# Shaping a nanobody against a viral thiol oxidase

A tyrosine marked the heart of the site, sitting on a short helix beside glutamine, valine and leucine, with a lysine from another helix nearby. The target was a thiol oxidase from a viral metagenome, possibly just one domain of it, and the binder was a nanobody of 118 residues. All structures and binding effects here were computed and would need confirming by experiment.

Target sequence: MPCACKHNEPEYPVTDNWGPSLWKILHALAEKGGKVVIPSFRDDEKRQWILLIEIMPKMIPCENCREHALQWILRHPIKAIKDIGPNEMYEWITTWVYEFHEDVNRRTGKPSFDKALLSQVYGQVDINTVYKEMKPFIETAIRLSGITLFPWQKWTNYLRMLSSLYGL

Starting binder: QVKLEESGGGLVQAGGSLRLSCAASGRTDILFLMGWFRQTPGKERELVAAITLGNGNTHYADSVKGRFTISRDNAKSTVYLQMNSLKPEDTAVYYCAAFDLGREEWYWGPGTQVTVSS

Folding the sequences together gives this model.
């Protein structure tokens, strides 16, 4: 469902243009949780997740969606990931992303997604391909002054860093 | 638009078998995964089995593993659920479902009743 936003320009992206891509990226990254290519990357993994998630609301084109994401993160701090042992990382991060997505599904009247299907649906997603699909919509929102460039650049950089820890 | 239609439901004695079919029509090229859910009155709809259309990977609920088999025929845009060793607790309305990963949207069939008598 398109988010009710202040932007009335015909080419300003609606949530359906970028939302599914953002969810695919988050779930696909979560499916790699705990599977860093070198064990010494485990602290870096947690740090990059924190950075990625905390900047994410600032690159969301829709004001209502941005506020919902910010409030979810405040109530369910990604920083709690610091206390998670390495054997718990996969379950923790896949659950965190799943519960966030389910909160949005409930708010928008969409059916619940069965958690048992996460790995089968998102385990083979090509993050770079999805990023390339999402990018022009985010950049249009920047060009039309709905969001600013710096948060998008930071999010992109954190995505690249986290992906590299998984060998992507 | 995607339309799903189930067939093959009915009444069967415990220990028996049924085969459900679900034919997809319309924009079937957008579908990533198809599967079966079931619902009994007063309970939430639960996943039974799913198959990824591109690679054939399957998932089964624990309660049906070893008894049910999901399969696909991509040329006919159809999935099947072979249900063997049926138990009275398998009695439910069975819904075919299909997932468009691109838009992250589900499509649902109208459901078909399966009744397993003691």
């Amino acid at each position: 469902m398109p988010c009710a936003c202040k932007h009335n320009e015909p080419e300003y992206p609606v949530t359906d243009n970028w939302g599914p891509s953002l969810w695919k990226i988050l779930h696909a990254l979560a499916e790699k949780g705990g599977k860093v290519v070198i064990p010494s990357f485990r602290d870096d993994e947690k740090r990059q997740w924190i950075l990625l998630i905390e900047i994410m609301p600032k690159m969301i084109p829709c004001e209502n969606c941005r506020e919902h994401a910010l409030q979810w993160i405040l109530r369910h701090p990604i920083k709690a990931i610091k206390d998670i042992g390495p054997n718990e990382m996969y379950e923790w991060i896949t659950t965190w992303v799943y519960e966030f997505h389910e909160d949005v599904n409930r708010r928008t009247g969409k059916p619940s997604f069965d958690k048992a299907l996460l790995s089968q649906v998102y385990g083979q997603v090509d993050i770079n391909t999805v990023y390339k699909e999402m990018k022009p919509f985010i950049e249009t929102a920047i060009r039309l002054s709905g969001i600013t460039l710096f948060p998008w650049q930071k999010w992109t950089n954190y995505l690249r860093m986290l992906s590299s820890l998984y060998g992507l | 638009q995607v339309k799903l239609e189930e067939s093959g439901g009915g009444l069967v004695q415990a220990g028996g078998s049924l085969r459900l079919s679900c034919a997809a029509s319309g924009r079937t090229d957008i579908l990533f995964l198809m599967g079966w859910f079931r619902q009994t009155p007063g309970k939430e709809r639960e996943l039974v089995a799913a198959i990824t259309l591109g690679n054939g990977n399957t998932h089964y609920a624990d309660s049906v593993k070893g008894r049910f088999t999901i399969s696909r025929d991509n040329a006919k845009s159809t999935v099947y659920l072979q249900m063997n060793s049926l138990k009275p607790e398998d009695t439910a309305v069975y819904y075919c479902a299909a997932f468009d990963l691109g838009r992250e949207e589900w499509y649902w069939g109208p459901g078909t009743q399966v009744t397993v008598s003691s």

Numbering runs sequentially along each chain, without an antibody scheme. Each round made substitutions in the template, the best binder so far, and was compared with it.

## CDR1 and the short helix

Round 1 changed Phe32 to Trp and Leu33 to His, both in CDR1, and predicted binding dropped sharply. In the template, Phe32 lay against the target's Val121 and Leu33 against its Gln120. The variant could not be placed reliably. Extra bulk at 32 or polarity at 33 may have been responsible, but the pairing left that open.

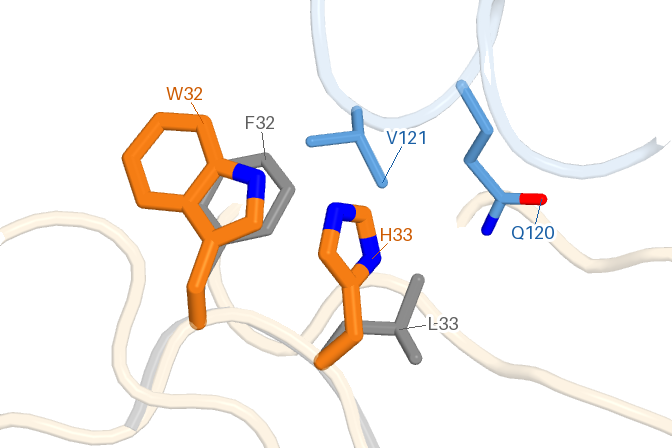
Binder substitutions Phe32 to Trp and Leu33 to His, laid onto the template's pose near target Gln120 and Val121, with old side chains gray, new ones orange and target residues blue. Throughout, dashed lines are the polar contacts of just the one model drawn; the text goes by what most predictions agree on, which may be fewer bonds.

In round 2, Phe32 to Leu likely disfavored complex formation, and strongly. No dependable pose emerged. Leucine is also hydrophobic, so covering the target's Val121 seemed to require something more, perhaps the reach and flat face of a phenyl ring.

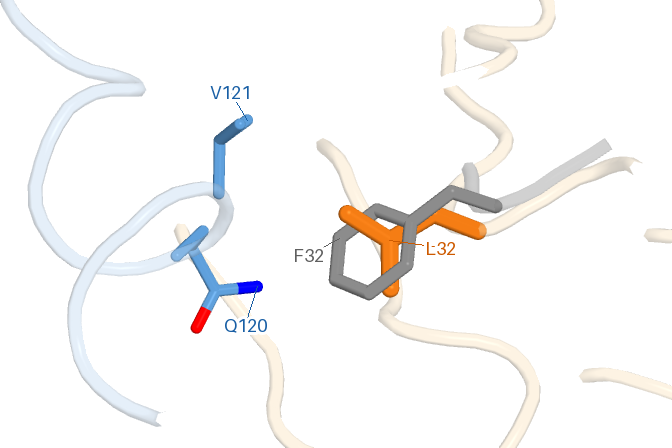
Binder Phe32 to Leu, beside target Gln120 and Val121.

## CDR3 and its neighbors around Tyr122

In round 3, the binder with Glu104 to Gln was predicted to underperform the template badly. This CDR3 glutamate had rested against the target's Pro20, Lys24 and Tyr122, hydrogen bonding to the tyrosine, whereas the variant found no settled position. Glutamine keeps the shape but drops the charge, suggesting that an acid mattered beside the target's lysines.

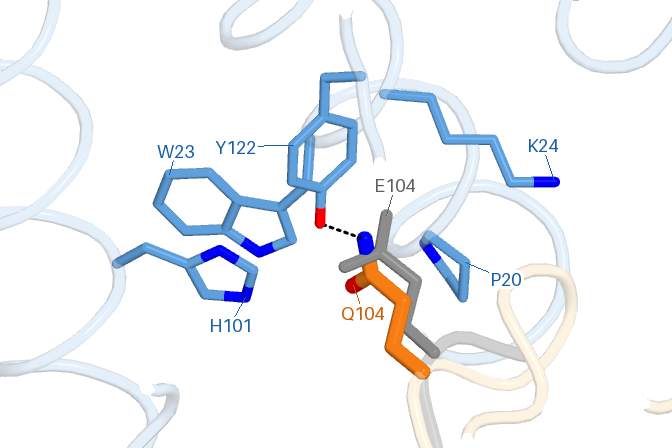
Binder Glu104 to Gln, among target Pro20, Trp23, Lys24, His101 and Tyr122.

Round 4 combined Phe32 to Tyr, Gly102 to Lys and Arg103 to Lys, which probably impaired recognition of the target. Tyr32 stayed on the target's Val121 and added a hydrogen bond to the Gln120 backbone. Lys102 kept the backbone bond to target Lys24, and residue 103 still only grazed Pro20. These contacts did not explain the decline, though a new positive charge near Lys24 could have contributed.

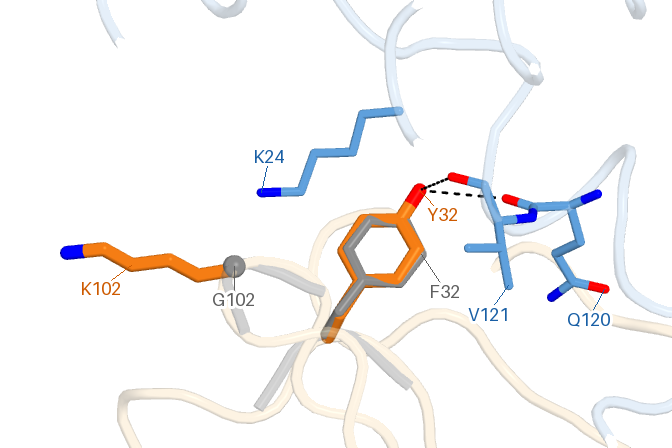
Binder Phe32 to Tyr and Gly102 to Lys, with target Lys24, Gln120 and Val121.

Round 5 shortened Glu104 to Asp, and modelled binding improved. Aspartate stayed against the target's Pro20 and gave up Lys24 and Tyr122, instead forming a hydrogen bond to His101 and both a backbone hydrogen bond and a salt bridge with Lys110. The binder's Leu101 gained contact with target Val121, while Gly102 lost its bond to Lys24. The shorter acid apparently seated its charge among better partners. This variant became the template.

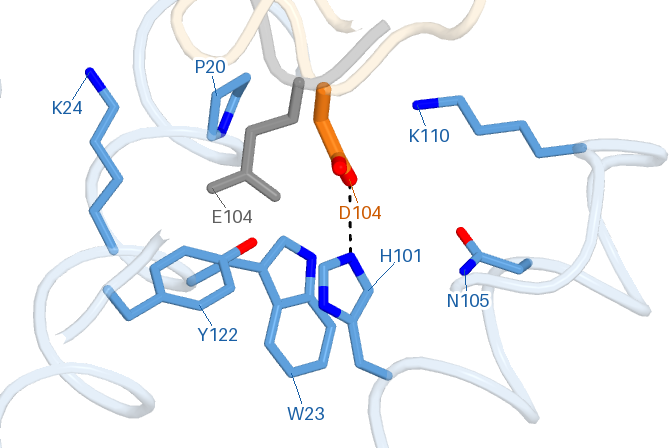
Binder Glu104 to Asp, with target Pro20, Lys24, His101, Lys110 and Tyr122.

## The loops spanning Gln120 and Lys24

With Leu33 to Phe in round 6, predicted binding fell steeply. Leucine had fitted against the target's Gln120, but the phenylalanine variant yielded no trustworthy complex. The rigid ring was probably too large for the space.

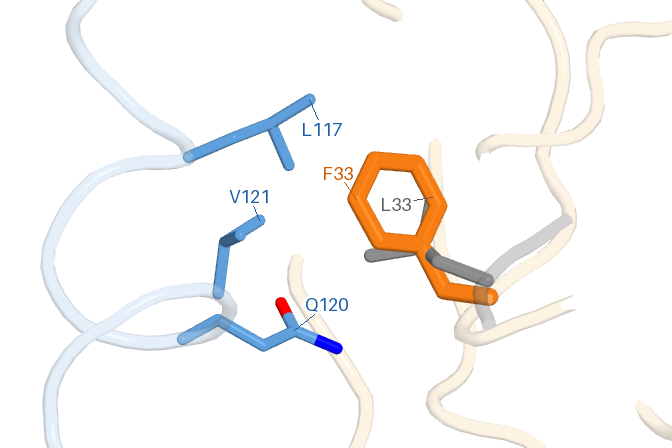
Binder Leu33 to Phe, facing target Leu117, Gln120 and Val121.

In round 7, Gly54 to Asn in CDR2 and Arg103 to Gly in CDR3 together likely favored complex formation. Neither residue at 54 held a steady contact, and both at 103 merely brushed the target's Pro20 and Lys110, so the contacts offered no explanation. Removing a positive charge near Lys110, or freeing the loop, might have helped. Both substitutions were carried forward.

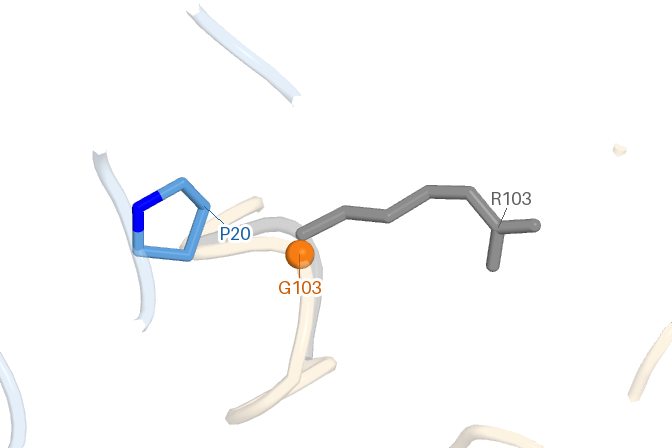
Binder Arg103 to Gly, near target Pro20.

In round 8, the binder with Phe32 to Trp and Leu101 to Phe was expected to trail the template by far. Phe32 had covered the target's Val121, and Leu101 had nestled among Lys24, Val121 and Tyr122. The variant's placement was uncertain. Enlarging two side chains around the same valine plausibly crowded it, although neither could be blamed individually.

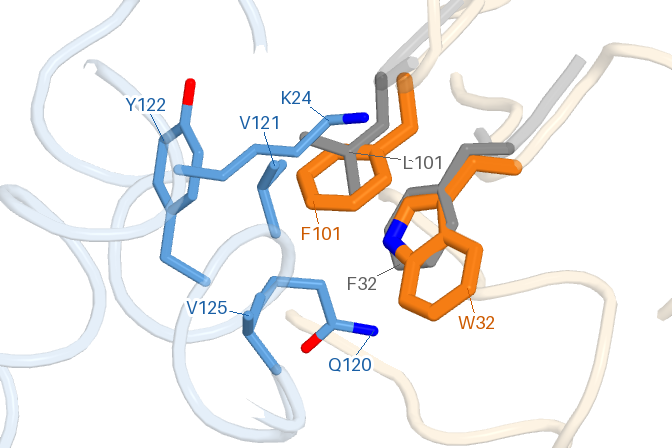
Binder Phe32 to Trp and Leu101 to Phe, around target Lys24, Gln120, Val121 and Tyr122.

Round 9 introduced Asn57 to Val, Gly102 to Asn and Glu105 to Gln, which probably enhanced recognition. In CDR2, Val57 preserved the backbone hydrogen bond to the target's Gln120 and added packing against it. In CDR3, Asn102 hydrogen bonded to target Lys24, which glycine had only skimmed, while Gln105 gave up a salt bridge with Lys110. The gains may have outweighed that loss, but their shares were unknown. All three entered the template.

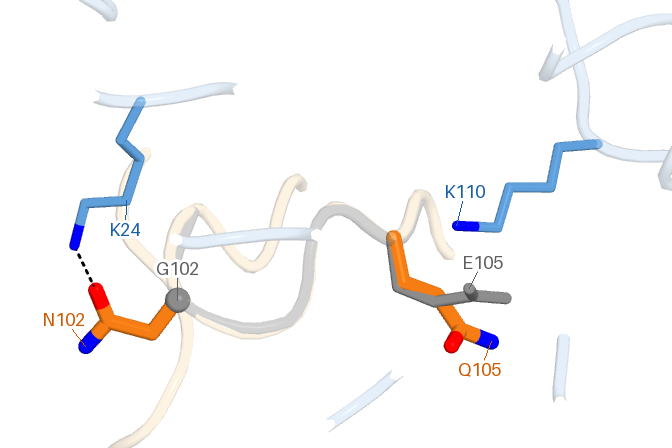
Binder Gly102 to Asn and Glu105 to Gln, with target Lys24 and Lys110.

## The polar patch at Lys110 and the helix face

Round 10 took Asp104 to Val, and computed binding worsened greatly, with no reliable pose. Valine could offer neither a salt bridge to the target's Lys110 nor a side-chain hydrogen bond to its His101, which probably accounted for the loss.

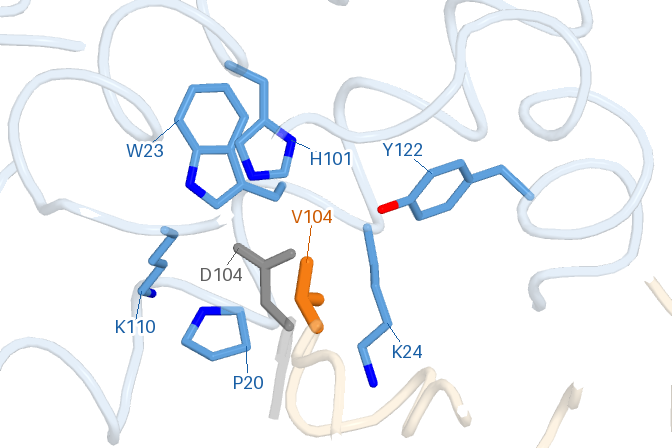
Binder Asp104 to Val, with target Pro20, Trp23, His101, Lys110 and Tyr122.

Round 11 tried Leu33 to Phe on the updated template, and predicted binding dropped sharply. Leucine by now touched the target's Leu117 as well as Gln120, and the variant again failed to dock convincingly. Changes elsewhere had apparently made no room for a ring.

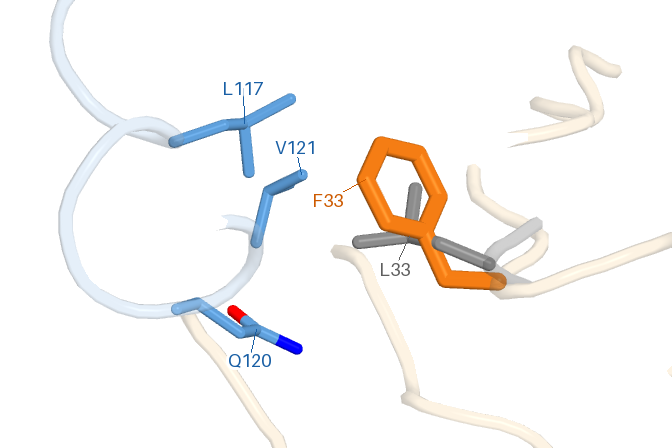
Binder Leu33 to Phe, beside target Leu117, Gln120 and Val121.

In round 12, Asn55 to Lys in CDR2 likely disfavored complex formation. Asparagine had lightly touched the target's Gln124, whereas lysine found no lasting partner. The binder also lost the hydrogen bond from Thr52 to target Gln120 and the packing of framework Trp108 on target Pro111. A peripheral change thus seemed to shift how the whole binder sat.

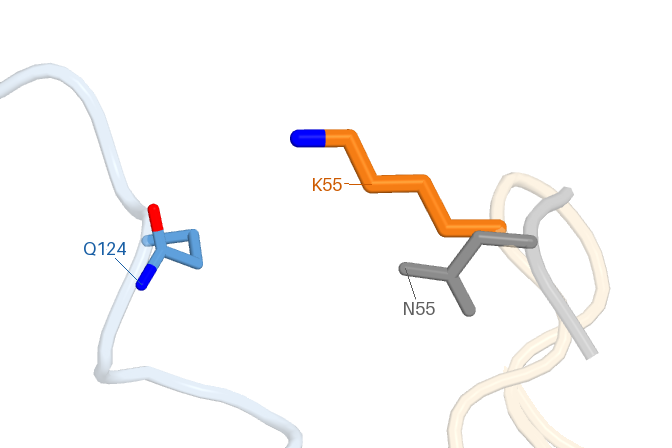
Binder Asn55 to Lys, near target Gln124.

In round 13, the binder with Asp104 to Glu was predicted to fall far short of the template. Glutamate retained the target's Pro20 and His101 and reached Trp23, but both bonds to Lys110 disappeared, as did the binder's Trp108 contact with Pro111. Since the charge was unchanged, side-chain length appeared decisive.

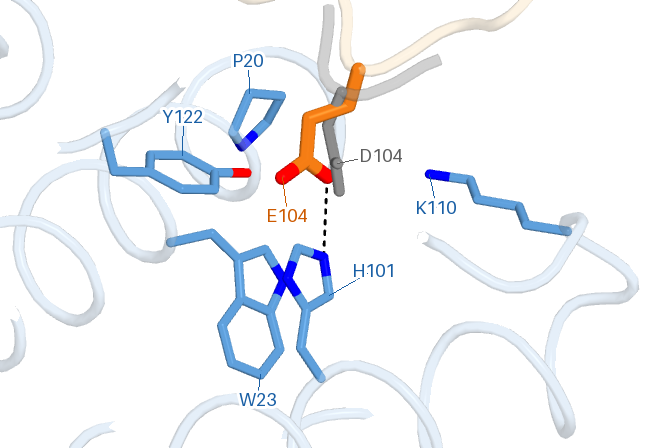
Binder Asp104 to Glu, with target Pro20, Trp23, His101, Lys110 and Tyr122.

## The hydrophobic center and its polar rim

Round 14 combined His59 to Tyr, Phe99 to Val and Asp104 to Trp, which probably impaired recognition severely. The binder adopted a different pose. Residue 59, in CDR2, left the target's Leu117 for Ile38 and Pro39. Residue 99, in CDR3, lost Phe113 and Val121 without finding another partner. Trp104 lay against target Met161, Ser164 and Leu165, bonding through the backbone to Ser164. These new contacts evidently did not compensate for abandoning the original site.

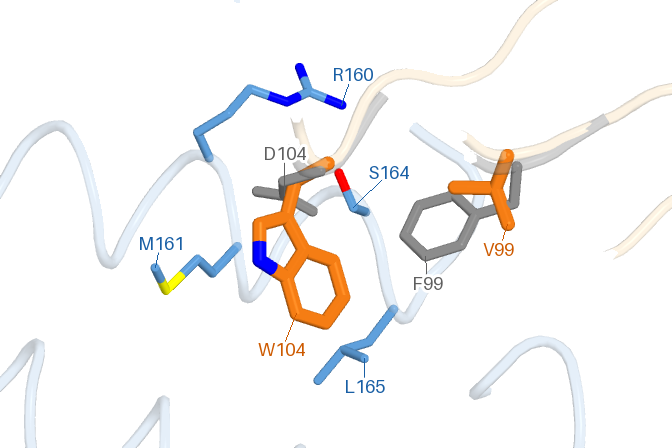
Binder Asp104 to Trp and Phe99 to Val, with the template superimposed and target Arg160, Met161, Ser164 and Leu165 drawn.

Round 15 changed Asn102 to Phe, and modelled binding worsened markedly. The hydrogen bond to the target's Lys24 gave way to glancing contacts with Pro20, Lys24 and Glu133, and the binder's Trp108 came off Pro111. A bulky nonpolar ring seemed ill suited to this charged rim.

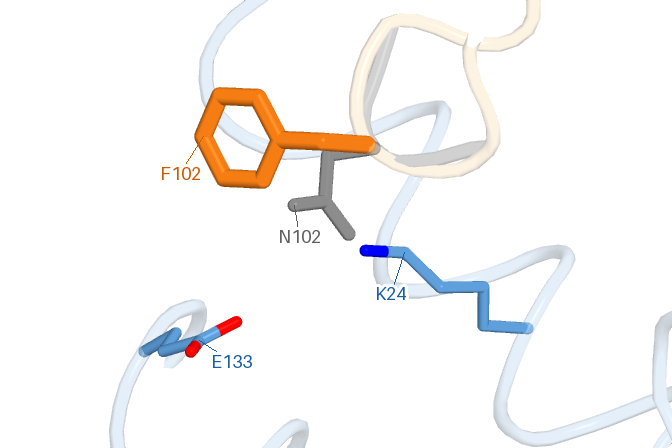
Binder Asn102 to Phe, near target Lys24 and Glu133.

With Val57 to Phe, Leu101 to Tyr and Trp106 to Tyr in round 16, predicted binding plunged. In the template, Val57 met the target's Gln120, Leu101 met Lys24, Val121 and Tyr122, and CDR3's Trp106 covered Phe113 and Leu117. The variant had no credible pose, and any of the three reshaped contacts might have been at fault.

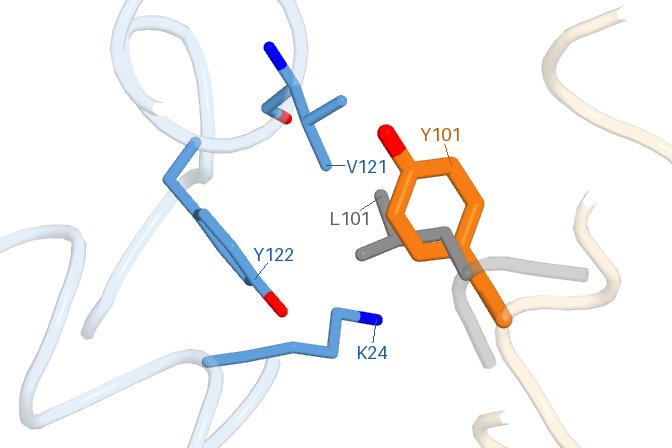
Binder Leu101 to Tyr, laid onto the template's pose beside target Lys24, Val121 and Tyr122.

In round 17, Leu33 to Ser with Asp104 to Thr likely weighed heavily against complex formation, leaving the binder's position unresolved. Serine offered little surface for the target's Leu117 and Gln120, and threonine had no charge for Lys110. Either deficit might have sufficed.

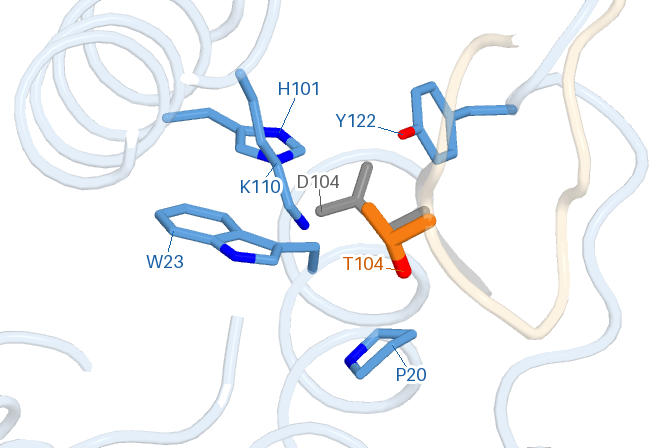
Binder Asp104 to Thr, laid onto the template's pose near target Pro20, His101 and Lys110.

## What the site asked of a binder

The best design came from round 9 and carried Asn54, Val57, Asn102, Gly103, Asp104 and Gln105. It was predicted to bind far better than the start, with a confidently modelled interface.

Final binder: QVKLEESGGGLVQAGGSLRLSCAASGRTDILFLMGWFRQTPGKERELVAAITLNNGVTHYADSVKGRFTISRDNAKSTVYLQMNSLKPEDTAVYYCAAFDLNGDQWYWGPGTQVTVSS

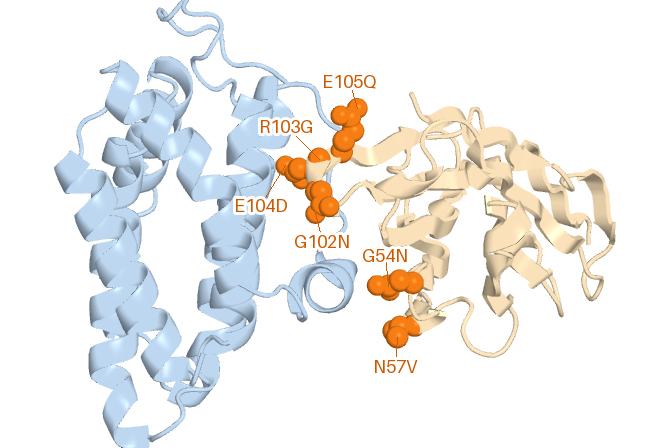
The final complex, with the target pale blue, the binder pale orange and side chains differing from the start as orange spheres.

The predictions favored closely fitted hydrophobic side chains over the target's Phe113, Leu117, Val121 and Tyr122: phenylalanine at binder position 32, leucine at 33 and, on less direct evidence, Phe99, Leu101 and Trp106. The binder's Leu47, His59 and Trp108 extended that cover, while Thr52 and the Val57 backbone hydrogen bonded to target Gln120.

On the polar side, they favored a short acid at binder position 104 for the target's His101 and Lys110, and a small hydrogen-bond acceptor at 102 for Lys24. They argued against a longer or uncharged residue at 104, rings at 33 or 102, a size change at 32, and lysine at 55.